# A nanobody against an anti-sigma factor antagonist

The target is an anti-sigma factor antagonist from Pseudonocardiaceae. The site is a mostly helical surface where hydrophobic side chains lie among polar groups and neighbouring loops.

Target sequence: MTEHTTGRVTTTELDDGLLLVHVSGSLDAASHRPVAAELNALFERRPPSMVLDLREVDFMGSAGIALLINAKHRAGRLGTPFAVVADSRSVLRPLQISQVDGALPVHPTVDAAVAAVRLVST

Starting nanobody: QVQLVETGGGLVQPGGSLKLSCAASGSTSGIHLMGWYRQAPGKQRELVATMNIRGQTLSEDSVKGRFTISRDNAKNTVYLQMNSLKPEDTAVYYCNALVIRGGAEDYWGQGTQVTVSS

Predicted structure:
């Protein structure tokens, strides 16, 4: 049995200023607000691009789906190239069922996501 | 705004059945997902089953084969048929809707208690 933990955010800044944002734990009604707040603060820094790494997310509910959609929407408004990394059923199945998988730029690996946002950033 | 009202909770013996209902009202045209979560005492809220506008469903593994989500589009209502209930199914069951219109927001009902006890 896996207990859900509060969502946590850590960041890695790459050599061109790209923010690689690692999210772990659960993204649910109770745990998503701290993650949303940190993402908003990171967007306010106006990075040249952002990659959101969800490979360590072990549960994603409707609030987590909403968080991702709103992050993409904000990235678009700010002109920030944005991509998502996900390779687990815990993230991919909720995204598929919500019918937003075509609207979210989801990649199976960090390397693919980074390449995608760097191509747009040129 | 979307308002969600759950009904159908109660006390039932192990092996029994219950059917929950959730009626949505207000600005319902943007609902992409509608379904059920539950929260047991001392635990985090977890997905039980959800359904998209095309009728595709996603359920937690522990309830597959026992719980069935269904929908009446004319009434903007989703149902959760719960069969072969076990004590570990005891929880508050919440209706949830995910609304997407450019941005996204989720909505919750007040919850209905389901208690499975001898």
């Amino acid at each position: 049995m896996t207990e859900h933990t509060t969502g946590r955010v850590t960041t890695t800044e790459l050599d061109d200023g790209l923010l690689l944002v690692h999210v772990s734990g659960s993204l649910d009604a109770a745990s998503h607000r701290p993650v949303a707040a940190e993402l908003n603060a990171l967007f306010e820094r106006r990075p040249p691009s952002m990659v959101l790494d969800l490979r360590e997310v072990d549960f994603m509910g409707s609030a987590g789906i909403a968080l991702l959609i709103n992050a993409k929407h904000r990235a678009g408004r700010l002109g920030t190239p944005f991509a998502v990394v996900a390779d687990s059923r815990s993230v991919l199945r909720p995204l598929q069922i919500s019918q937003v998988d075509g609207a979210l730029p989801v990649h199976p690996t960090v390397d693919a996501a980074v390449a995608a946002v760097r191509l747009v950033s040129t | 705004q979307v308002q969600l009202v759950e009904t159908g909770g109660g006390l039932v013996q192990p092996g029994g059945s219950l059917k929950l209902s959730c009626a949505a009202s207000g600005s319902t045209s943007g609902i992409h997902l509608m379904g059920w979560y539950r929260q047991a005492p001392g635990k985090q809220r977890e997905l039980v089953a959800t359904m998209n506008i095309r009728g595709q469903t996603l359920s937690e593994d522990s309830v597959k084969g026992r719980f069935t989500i269904s929908r009446d589009n004319a009434k903007n209502t989703v149902y959760l048929q719960m069969n072969s209930l076990k004590p570990e199914d005891t929880a508050v069951y919440y209706c949830n809707a995910l609304v997407i219109r450019g941005g996204a927001e989720d909505y919750w009902g007040q919850g209905t208690q389901v208690t499975v006890s001898s």

Nothing here was measured: all structures and outcomes are computed predictions. Numbering runs sequentially along each chain and follows no antibody scheme.

Initially, the binder's CDR1 and CDR2 loops gather around target I97, S98 and Q99, while CDR3 follows the target helix from S62 to N70. All mutations are in the binder. Each design is built from, and compared with, the best one so far, called the reference.

## L58I/G103F/A104G

L58I/G103F/A104G scores far below the starting reference. L58 in CDR2 originally rests against target R93 and I97, while in CDR3, G103 grazes target N70 and A104 covers target A66 and I69. Glycine removes that alanine's methyl group, but the variant cannot be placed reliably, so the cause stays open.

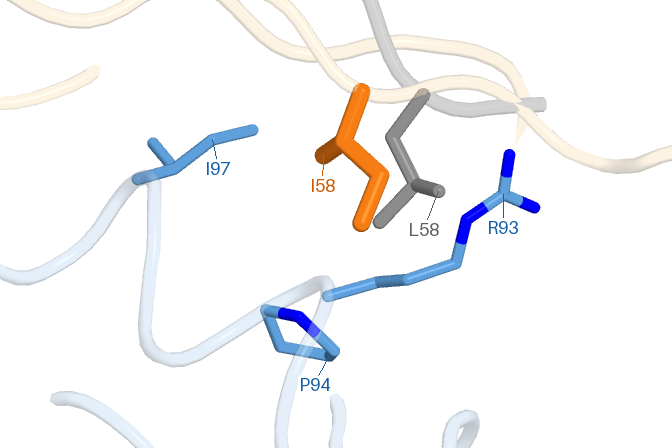
L58I beside target R93, P94 and I97, with the old side chain gray, the new one orange and target residues blue. In every panel, a dashed line is a polar contact in that particular model; the discussion ignores those that don't recur across predictions.

## L33P/R54D/L98I

With L33P/R54D/L98I, the modelled interaction gets much weaker. In the reference, L33 in CDR1 meets target I97 and S98, R54 in CDR2 meets target Q99, and L98 in CDR3 meets target I65 and A66. Proline may distort the backbone, though no trustworthy pose is available to check.

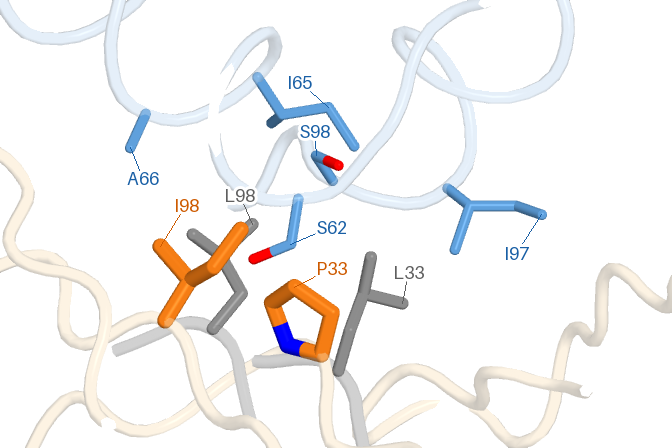
L98I and L33P with target S62, I65, A66, I97 and S98.

## I53S/Q56K/T57I

The CDR2 mutations I53S/Q56K/T57I score below the reference. S53 gains a hydrogen bond to target Q99, and I57 makes only glancing contact. K56 lies against target I97 but brings positive charge near target R93. That repulsion may contribute, as may losing binder Y37's contact with target G61 and binder D106's bond to target A63.

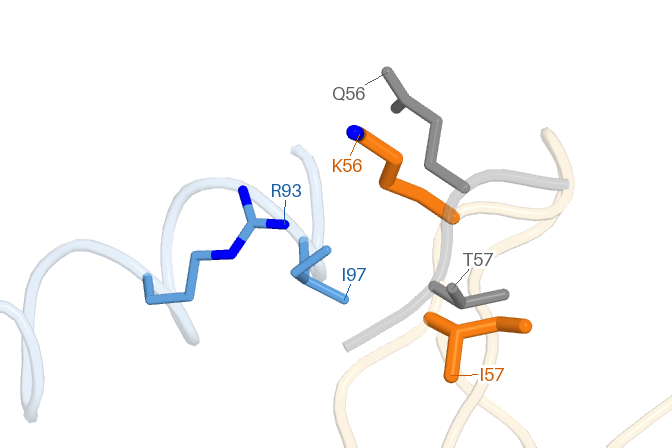
Q56K and T57I near target R93 and I97.

## R54K/G102P/A104T

R54K/G102P/A104T weakens the modelled interaction sharply. K54 and T104 keep their predecessors' contacts, while P102 loses a faint touch on target I69 and H73. Elsewhere, binder H32 gains contact with target S98 and binder N52 loses packing against target Q99. These modest shifts do not explain so large a drop.

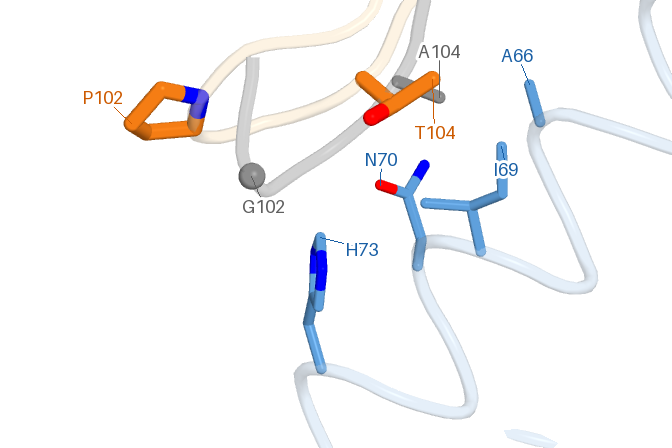
A104T and G102P with target A66, I69, N70 and H73.

## N52Y/G103D

N52Y/G103D lands far below the reference. In CDR2, tyrosine touches target I97 and S98 but gives up asparagine's hydrogen bonds to target Q99 and the I97 backbone. Binder L33 also loses its packing there, suggesting that the ring crowds it out. D103 gains a hydrogen bond to target H73 and a salt bridge to target R77, without rescuing the design.

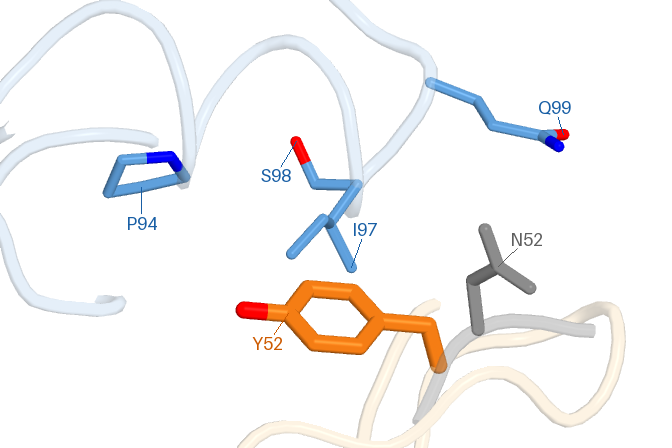
N52Y among target P94, I97, S98 and Q99.

## L58F/D106Y

The modelled interaction is much weaker with L58F/D106Y. F58 keeps leucine's partners. In CDR3, Y106 trades hydrogen bonds to target S62 and the A63 backbone for wider packing and a bond to target H32. Binder L33 loses target I97 and binder R54 loses target Q99, so the added bulk may unseat other parts of the interface.

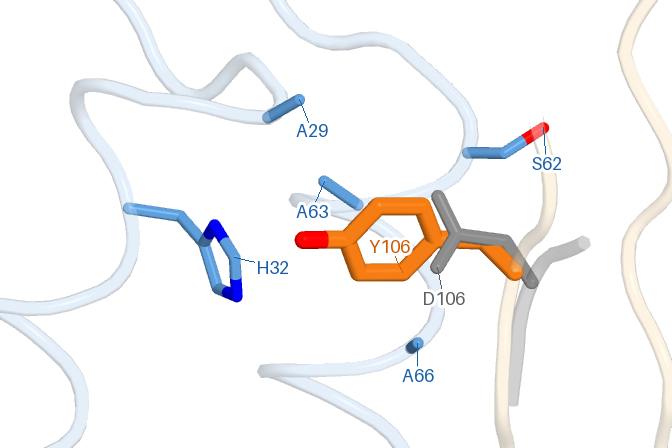
D106Y with target A29, H32, S62, A63 and A66.

## L33I/I53N/R54E

L33I/I53N/R54E scores below the reference. I33 still meets target I97 and S98, but neither N53 nor E54 holds a stable contact. Losing R54's packing against target Q99 is one possible cost, and isoleucine's different branching is another.

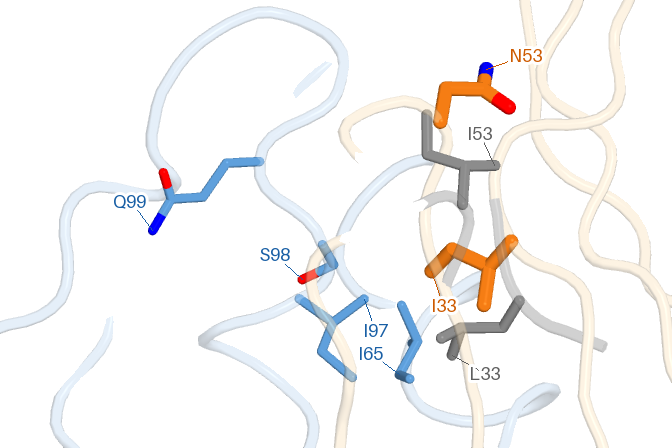
L33I and I53N near target I65, I97, S98 and Q99.

## L33F/G103S

L33F/G103S makes the modelled interaction far weaker, and no dependable pose emerges. Phenylalanine may be too large for leucine's place beside target I97 and S98, or serine may restrict the CDR3 loop near target N70.

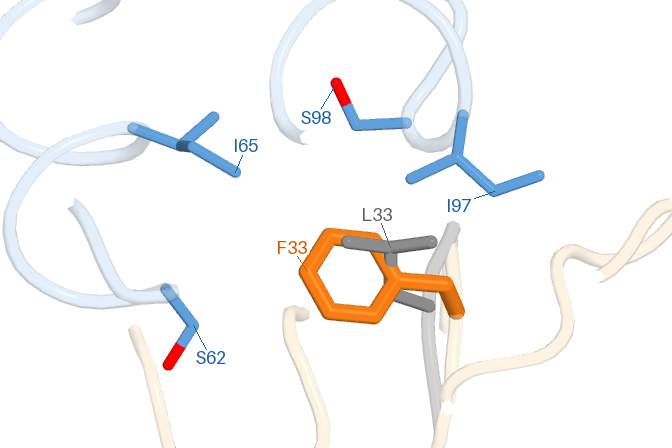
L33F beside target S62, I65, I97 and S98.

## N52E/L58Y

The N52E/L58Y design scores far below the reference. Both original residues contact target I97, with N52 also bonding to its backbone. Glutamate lacks asparagine's hydrogen-bond donor and tyrosine adds bulk, but the new contacts are too uncertain to read.

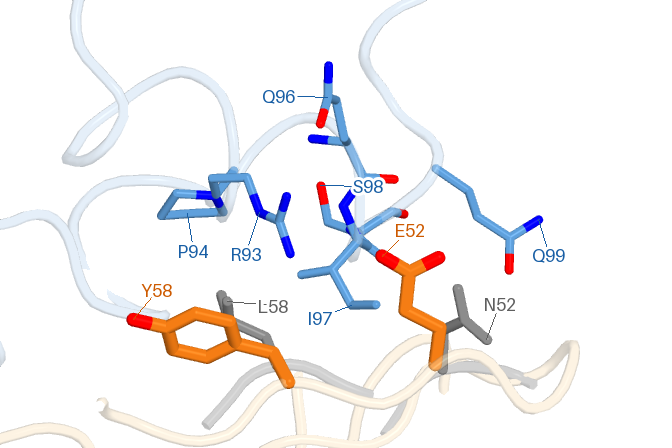
N52E and L58Y laid onto the reference pose, near target R93, I97 and Q99.

## L58F/N96D

With L58F/N96D, the modelled interaction weakens greatly. N96 in CDR3 originally hydrogen-bonds to target S62, and L58 leans on target R93 and I97. Aspartate could bury an unpaired charge, although the model settles on no reliable arrangement.

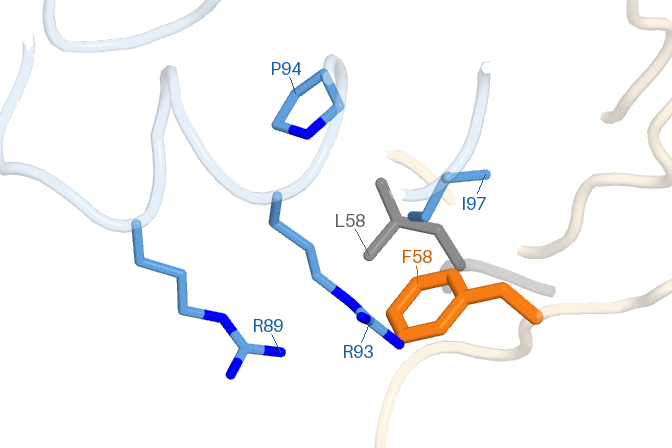
L58F with target R89, R93, P94 and I97.

## Q56D/D106V

Q56D/D106V scores above the starting design and becomes the reference. D56 packs against target I97, which glutamine only grazed, and binder T57 gains a backbone hydrogen bond to target R93. Negative charge plausibly suits that arginine's surroundings, consistent with the earlier lysine result. V106 gives up aspartate's hydrogen bonds but still rests on target S62, perhaps at a lower cost of shedding water. Neither mutation's effect is isolated.

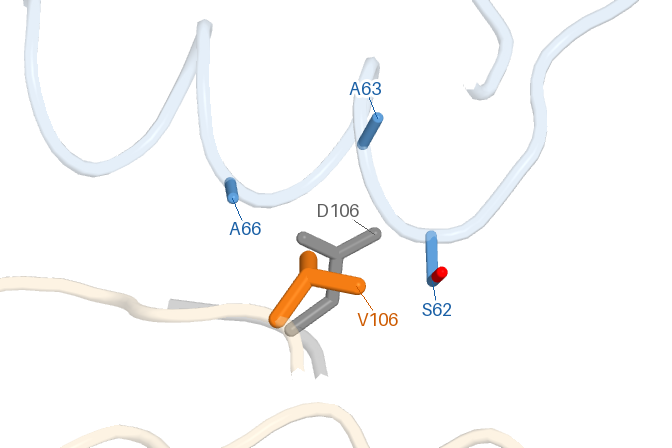
D106V beside target S62, A63 and A66.

## H32R/I53V

Adding H32R/I53V strengthens the modelled interaction, and both mutations carry forward. In CDR1, histidine only brushed target S98 and V100, whereas arginine hydrogen-bonds to the backbone of target S98 and Q99. Its long, donor-rich side chain suits exposed carbonyls. V53 makes no lasting contact, though it could act through loop shape.

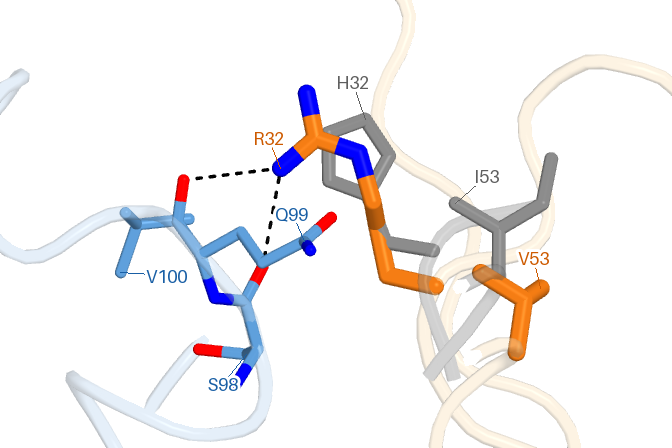
H32R and I53V with target S98, Q99 and V100.

## R32Y/T57I/V106D

R32Y/T57I/V106D falls far below the new reference. Y32 lies against target S98, Q99 and V100 without arginine's hydrogen bonds, and position 57 loses its bond to target R93. D106 recovers its original bonds, while binder L47 parts from target F59. Restoring those polar contacts apparently cannot offset the other changes.

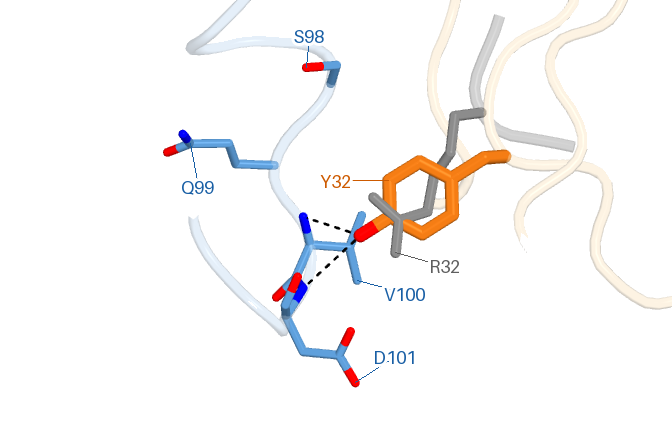
R32Y near target S98, Q99, V100 and D101.

## N52G/T57I/I100V

The modelled interaction gets stronger with N52G/T57I/I100V, which becomes the reference. G52 surrenders the bond to the target I97 backbone, I57 keeps the backbone bond to target R93, and V100 in CDR3 settles against target I69, which isoleucine only skimmed in the previous reference. Binder R32 and L33 gain packing on target S62 or S98, with R32 reaching S98 and L33 reaching S62. Smaller side chains may allow closer seating, but the credit belongs to the set.

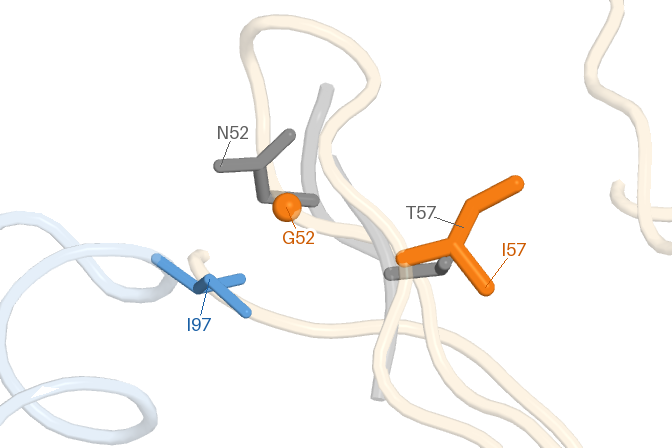
T57I and N52G beside target I97.

## D56Y/L98S

D56Y/L98S scores far below the reference, with no credible pose. Tyrosine removes the negative charge beside target I97, and serine replaces the leucine covering target I65 and A66. Uncovering that hydrophobic patch is a plausible but unconfirmed cause.

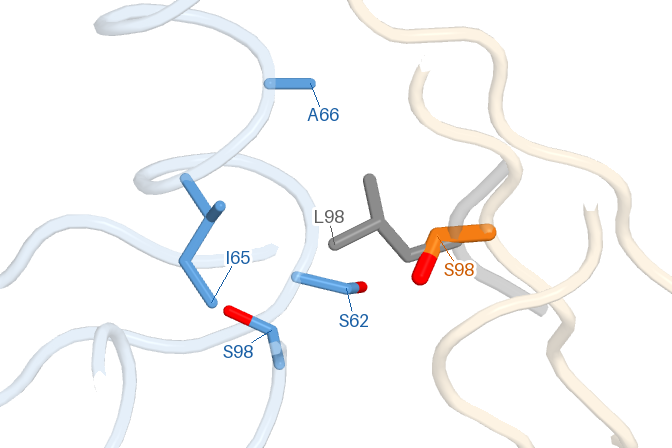
L98S laid onto the reference pose, with target S62, I65, A66 and S98.

## V53N/I57S

V53N/I57S leaves the modelled interaction about level, so the reference stays. Position 53 remains marginal, and S57 keeps the bond to target R93, which uses the binder's backbone and so need not require isoleucine. Binder Q44 gains contact with target A30 as binder L33 loses target S62.

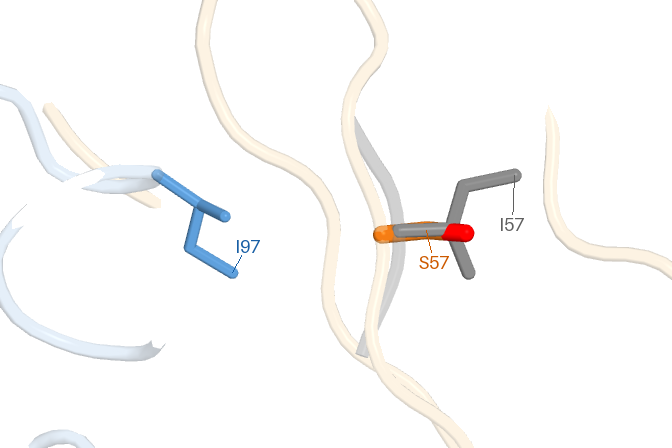
I57S near target I97.

## R32K/L33V

R32K/L33V weakens the modelled interaction. Lysine keeps the charge but loses the bonds to the target S98 and Q99 backbone, suggesting that charge alone is insufficient. The shorter V33 retains target S98 but no longer reaches target S62 or I97.

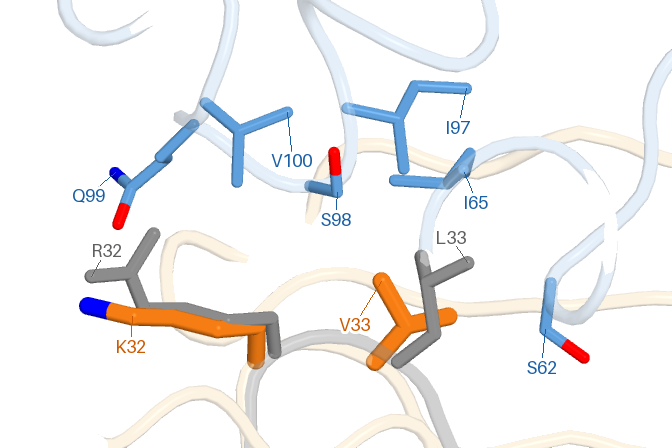
L33V and R32K with target S62, I97, S98 and Q99.

## V100Y/A104W

V100Y/A104W scores far below the reference. Y100 loses valine's contact with target I69. W104 keeps alanine's contacts and also reaches target V100, yet binder R32 loses its hold on target S98 and Q99. The large rings may displace that arginine.

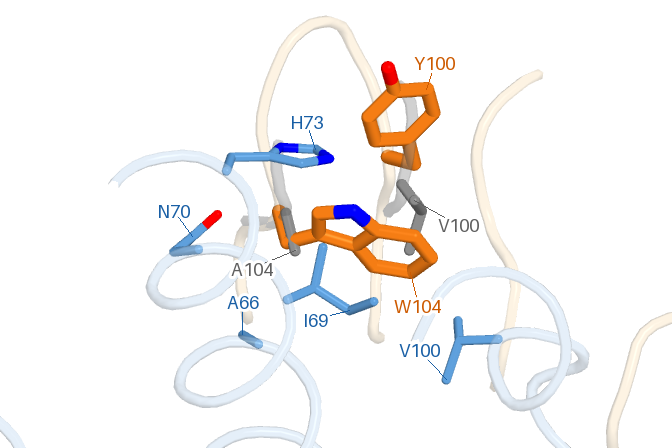
A104W and V100Y with target A66, I69, N70, H73 and V100.

## The resulting design

The best design carries H32R/N52G/I53V/Q56D/T57I/I100V/D106V. It scores far above the start, and its interface is predicted with confidence.

Final nanobody: QVQLVETGGGLVQPGGSLKLSCAASGSTSGIRLMGWYRQAPGKQRELVATMGVRGDILSEDSVKGRFTISRDNAKNTVYLQMNSLKPEDTAVYYCNALVVRGGAEVYWGQGTQVTVSS

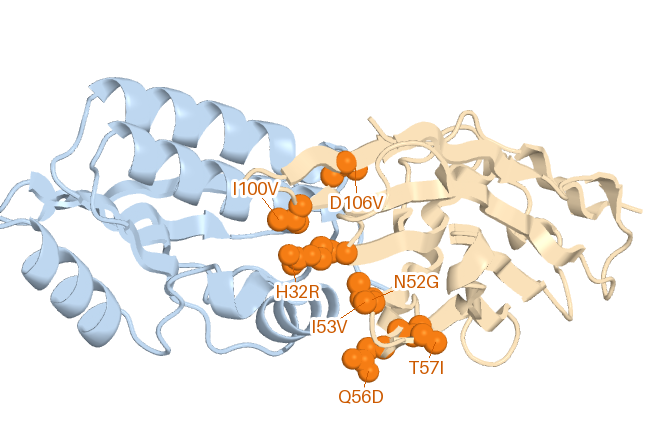
The whole final complex, with the target pale blue, the binder pale orange and side chains that differ from the start as orange spheres.

## What this target wants

Because mutations came in groups, preferences at single positions are inferences. Along the target helix from S62 to N70, the predictions favor modest aliphatic side chains: binder L98 on target I65 and A66, binder V100 and A104 on target I69, and binder V106 on target S62. Hydrogen bonds from binder Y37 and N96 to target S62, and from the CDR3 backbone to target N70 and H73, frame this packing. Framework L47 and W108 cover target F59 and A29.

Around target I97 to Q99, the predictions favor arginine at binder position 32 to bond with the target backbone, leucine at 33 for packing, and little bulk at 52. Near target R93, they favor aspartate at binder position 56 and leucine at 58. Binder positions 53 and 57 appear more tolerant.

The predictions argue against positive charge near target R93 and against replacing binder L33, L58, L98 or A104. Every design that introduces an aromatic ring scores far below its reference, even when the ring adds contacts, so a new contact should be weighed against what the rest of the interface loses.